# Designing an antibody Fv against Nuclear receptor 2C2-associated protein

Target, Nuclear receptor 2C2-associated protein: MKNFKCRVSSVQNRAVKMFGSKYMFDNNEETCWSSDQGCPQWVELQSENGEKRISSFSIQFQGGFAGKDCVLEVKSSDSSDIISEPFYPEDVNTLQHFTLKTPKKGETFIFRFISSTDFFGRVVIYKLDVNED

Starting Fv, numbered sequentially along each chain: VH: EVQLVESGAEVKKPGASVKVSCKASGYTFTKFPTTWVRQAPGQGLEWMGWIYAGDGRTNYAQRLQGRVTMTTDTSTSTAYMELRSLRSDDTAVYYCARLVYGFPGNSEEDDEPWGQGTLVTVSS VL: DIQMTQSPSSLSASVGDRVTITCRASQSVRKNVNWYQQKPGKAPKLLISAAYFLQSGVPSRFSGSGSGTDFTLTISSLQPDDFATYYCQQWLNKKFTFGQGTKLEIK

All structures and binding effects here were predicted by computation, not measured in experiments.

## CDR-H3 and CDR-L1

The first candidate, VH Phe103→Pro, seemed to hurt predicted binding relative to the starting design, which remained the reference. The CDR-H3 phenylalanine had rested against target Phe19 and Cys32. Proline kept the backbone hydrogen bond to target Gln12 and touched Phe19, Phe65 and Val124, but lost Cys32. Hydrogen bonds from VH Tyr101 to target Asp118 and from VL Asn93 to target Gly63 also disappeared, suggesting that proline shifted the loop and its surroundings.

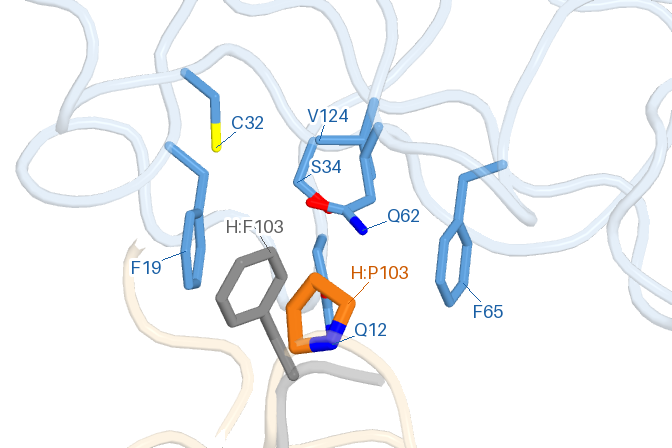
VH Phe103→Pro, with the old side chain in gray, the new one in orange, and target residues including Gln12, Phe19, Cys32 and Phe65 in blue. In every panel, a dashed line is a polar contact in that particular model; the discussion ignores those that don't recur across predictions.

The computed verdict on VL Arg30→Tyr was essentially unchanged binding, and the reference stood. In CDR-L1, arginine had hydrogen-bonded to the backbone of target Glu29 and lain against Tyr126. Tyrosine kept Tyr126, bonded to Gln60 instead and touched target Asn93. Hydrogen bonds from VL Ser67 and VL Asn93 were lost, so gains and losses may have cancelled.

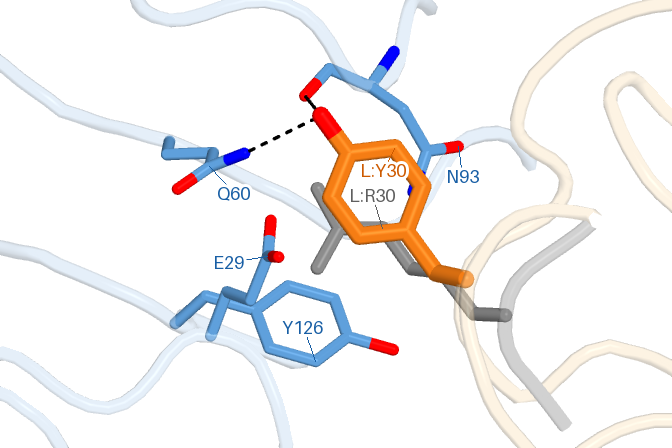
VL Arg30→Tyr beside target Glu29, Gln60, Asn93 and Tyr126.

All told, the VH Asn106→Thr variant was predicted to bind more strongly, and it became the reference. Asparagine had only grazed target Asn13, and threonine made no lasting contact. Elsewhere, VL Leu92 gained contact with target Gln62 while VH Lys31 left target Phe120. These contacts did not readily explain the gain.

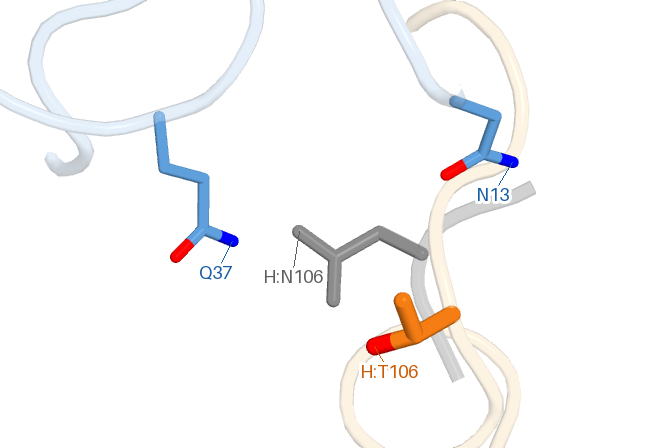
VH Asn106→Thr with target Asn13 and Gln37.

## CDR-L3 and its neighboring loops

VL Ser28→Met + VL Leu92→Arg appeared to hurt modelled binding severely and was dropped. Ser28 had hardly reached target Glu30, while Leu92 in CDR-L3 had sat against target Gln62 and Asn93. The candidate could not be placed reliably on the target, leaving no new contacts to interpret. A long, positive arginine may have fitted poorly at 92, but the edits could not be separated.

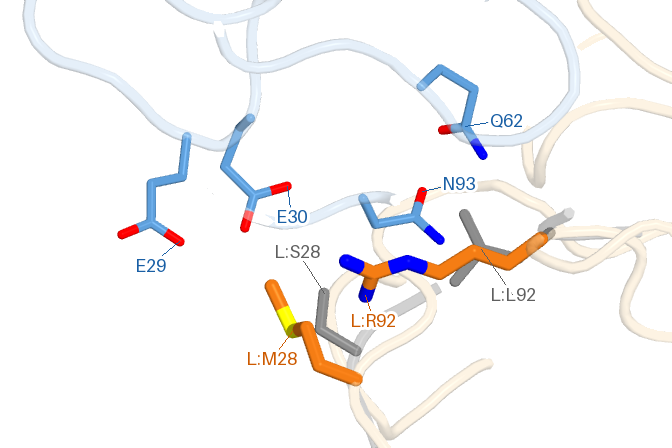
VL Ser28→Met + VL Leu92→Arg with target Glu29, Glu30, Gln62 and Asn93.

For VH Gly105→Tyr + VL Lys94→Asn, the verdict was reduced predicted binding, so neither was kept. Tyrosine reached target Gln37, where glycine had merely brushed Gln12 and Asn13. Lys94 had hydrogen-bonded to the backbones of target Gly64 and Thr117 and leaned on Phe119, and the shorter asparagine did none of this. That lost reach was a plausible cause, though it was not tested alone.

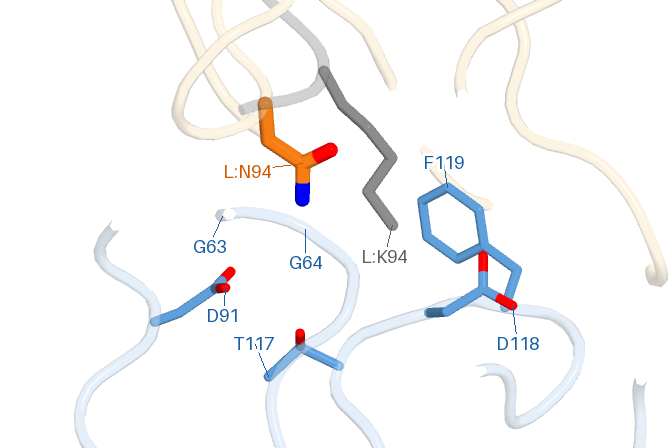
VL Lys94→Asn near target Gly64, Asp91, Thr117 and Phe119.

Overall, the VH Pro104→Gly variant bound more weakly in the model and was set aside. The proline's backbone had hydrogen-bonded to target Gln12 and Asn13, whereas glycine scarcely met either. Proline restricts backbone rotation, so it probably held this part of CDR-H3 in a bonding position.

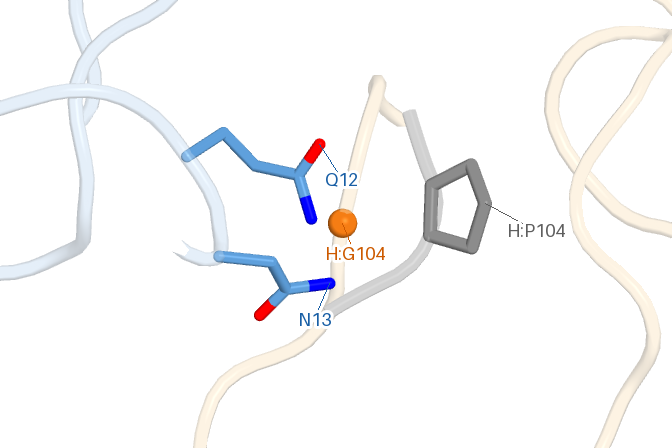
VH Pro104→Gly next to target Gln12 and Asn13.

## The light chain around target Gln62

VL Arg30→Lys + VL Asn32→Gly seemed to help predicted binding, and both edits entered the reference. Lysine kept arginine's contacts with the target Glu29 backbone and Tyr126, adding a salt bridge to Glu29 and contact with target Asn93. Glycine gave up the asparagine's hydrogen bond to Gln62, but the backbones of VL Val29 and Ser28 now bonded to target Gln62 and Asn93, respectively. CDR-L3 lost a few contacts. Removing the side chain at 32 may have let CDR-L1 settle closer, although neither edit could be credited alone.

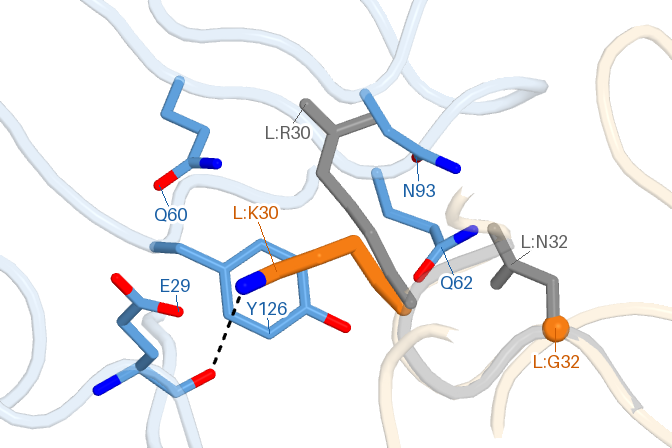
VL Arg30→Lys + VL Asn32→Gly, with the old binder laid onto the new pose, near target Glu29, Gln62, Asn93 and Tyr126.

The verdict on VL Leu92→Asp was improved computed binding, and it was carried forward. By then leucine was resting only on target Gly63. Aspartate hydrogen-bonded to target Gln62, Asn93 and the Gly63 backbone, while its own backbone paired with Gly64. A short carboxylate likely suited this cluster of amide donors better than a hydrocarbon side chain did.

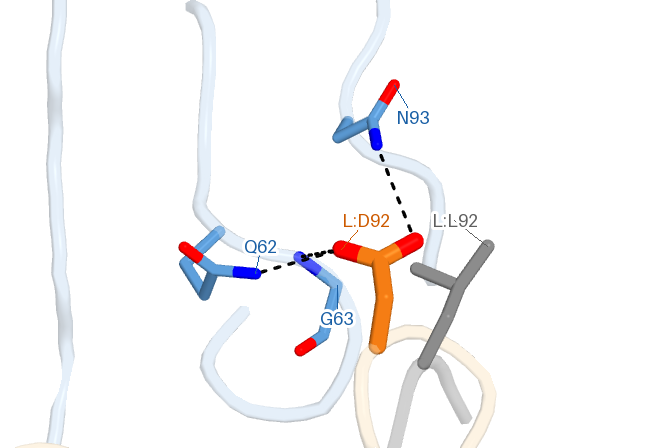
VL Leu92→Asp among target Gln62, Gly63 and Asn93.

## CDR-H2 and the CDR-H3 tip

On balance, the VH Arg57→Gly variant was predicted to bind no differently, so arginine stayed. This CDR-H2 residue had touched target Phe119 but also sat near the like-charged Lys68. Glycine removed both interactions, perhaps trading useful packing for relief from repulsion.

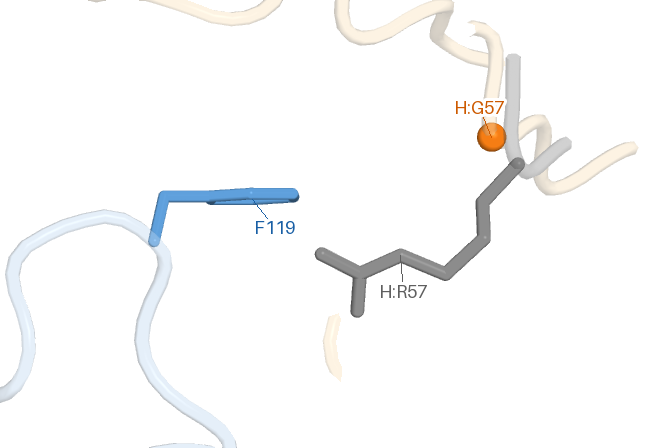
VH Arg57→Gly beside target Phe119.

VH Gly105→Leu + VL Lys30→Arg looked harmful to predicted binding and was not adopted. Leucine settled against target Gln12, which glycine had only skimmed. Arginine retained the lysine's contacts and showed a salt bridge to target Glu29. The one visible loss was the hydrogen bond from VH Glu109 to target Gln37, which could not be assigned to either edit.

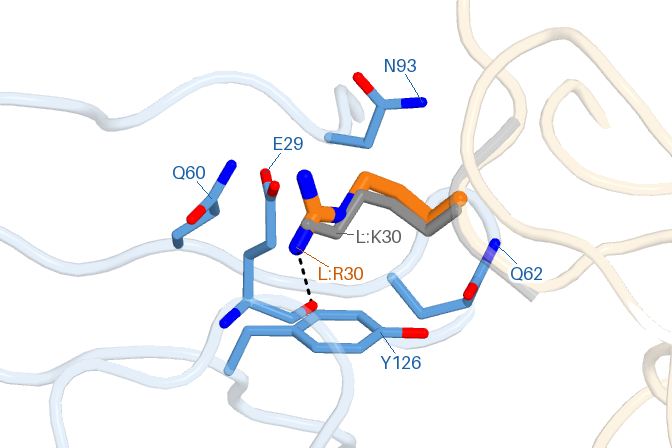
VL Lys30→Arg with target Glu29, Asn93 and Tyr126.

The modelled verdict on VH Gly105→Leu alone was about the same binding, leaving the reference in place. Like glycine, leucine made only glancing contacts, here with target Gln12, Asn13, Gln37 and Arg122. The previous candidate's decline therefore seemed to stem from arginine at VL 30, or from the combination.

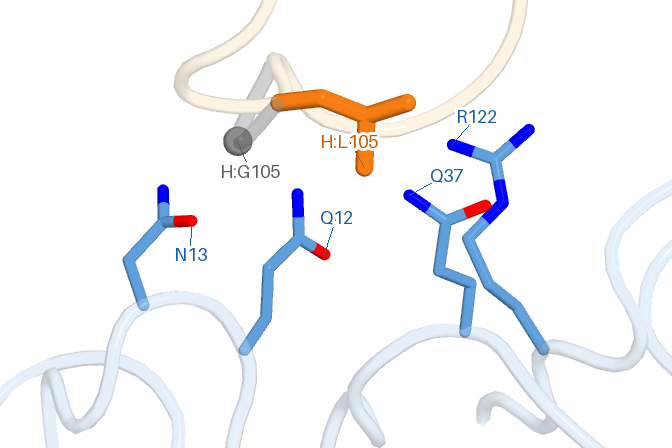
VH Gly105→Leu near target Gln12, Asn13, Gln37 and Arg122.

## The loops facing target Gln62 and Gln12

Taken as a whole, the VL Gly32→Asp variant was predicted to bind far more weakly and was rejected. Aspartate pressed against target Gln62 and hydrogen-bonded to it, as glycine could not. However, VL Val29 and Asp92 both lost their bonds to Gln62, and VH Phe103 left target Val124. The new side chain apparently displaced better partners, and its charge may also have repelled VL Asp92.

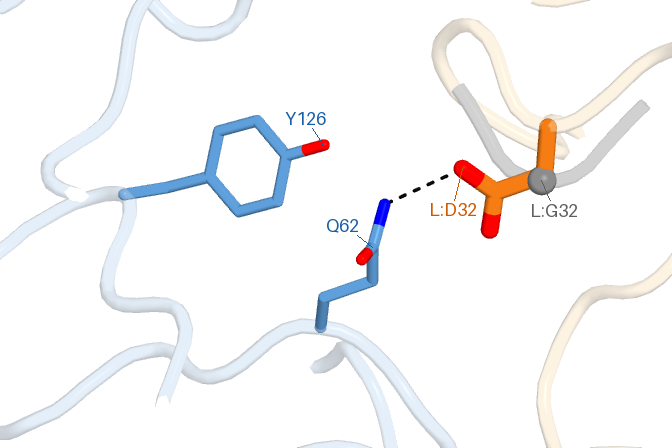
VL Gly32→Asp with target Gln62 and Tyr126.

VH Pro104→Leu appeared to damage predicted binding heavily and was also discarded. Proline had supplied a backbone hydrogen bond to target Gln12, while the leucine candidate yielded no trustworthy pose. Since glycine had also fared worse, proline's constraint on the loop probably mattered more than having a hydrophobic side chain.

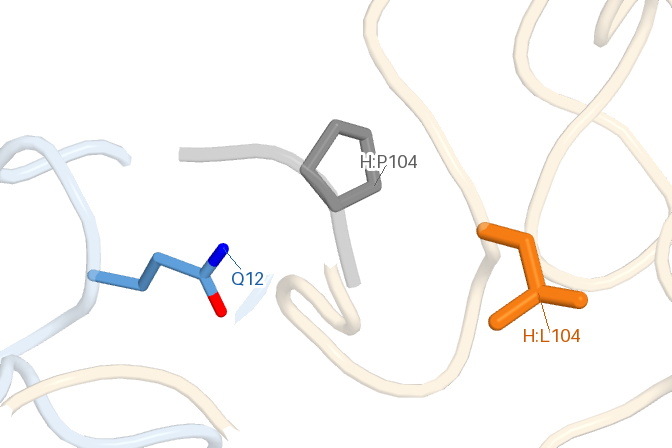
VH Pro104→Leu, with the variant laid onto the earlier design's pose, beside target Gln12.

For VL Lys31→Arg + VL Asp92→Asn, the computed verdict was reduced binding, and the reference held. Arginine kept the lysine's backbone bond to target Gln62 and traded packing on Glu30 for a bond to its backbone, while also engaging Tyr126. Asparagine preserved the aspartate's hydrogen bonds but no longer packed against target Asn93. Charged acceptors often make stronger hydrogen bonds than neutral ones, which might explain the decline, but neither edit was isolated.

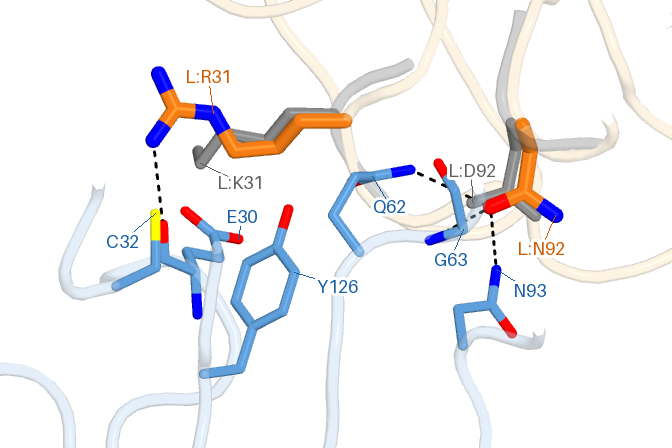
VL Lys31→Arg + VL Asp92→Asn near target Glu30, Gln62, Gly63, Asn93 and Tyr126.

## What the target wanted from a binder

The best design carried VH Asn106→Thr + VL Arg30→Lys + VL Asn32→Gly + VL Leu92→Asp. It had a confidently modelled interface and far better predicted binding than the start.

Its sequence: VH: EVQLVESGAEVKKPGASVKVSCKASGYTFTKFPTTWVRQAPGQGLEWMGWIYAGDGRTNYAQRLQGRVTMTTDTSTSTAYMELRSLRSDDTAVYYCARLVYGFPGTSEEDDEPWGQGTLVTVSS VL: DIQMTQSPSSLSASVGDRVTITCRASQSVKKGVNWYQQKPGKAPKLLISAAYFLQSGVPSRFSGSGSGTDFTLTISSLQPDDFATYYCQQWDNKKFTFGQGTKLEIK

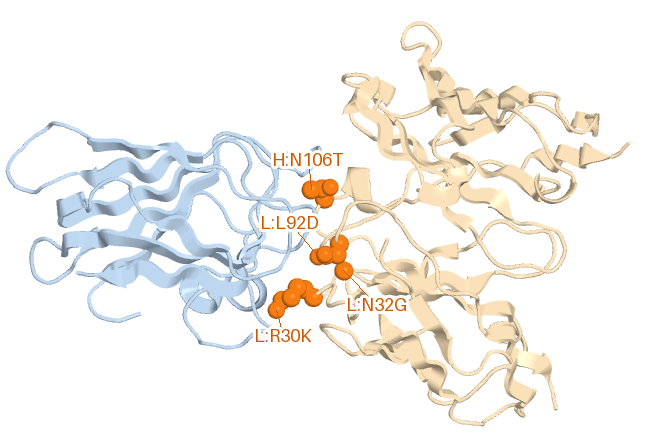
The whole final complex, with the target in pale blue, the binder in pale orange, and side chains that differ from the start as orange spheres.

On the heavy chain, the predictions favored Phe103 against target Phe19, Cys32 and Val124, and rigid Pro104 beside Gln12. Threonine was preferred to asparagine at 106 for unclear reasons, while 57 tolerated glycine and 105 tolerated leucine. VH Pro33, Trp50, Tyr52 and Tyr101 surrounded target Phe119, and VH Lys31 and Phe32 covered Phe120, although none of these was varied.

On the light chain, the predictions favored a short acidic side chain at 92, facing target Gln62, Gly63 and Asn93. They also favored glycine at 32, leaving Gln62 accessible to the CDR-L1 backbone. More tentatively, they supported lysine at 30, near target Glu29 and Tyr126, and at 94, reaching Asp91 and Thr117.

The predictions argued against replacing VH Pro104, putting proline at VH 103 or adding aspartate at VL 32. Arginine at VL 92 was suspect too, though it was tried only alongside another edit. A new hydrogen bond to the target did not help when it came at the expense of the network already around Gln62.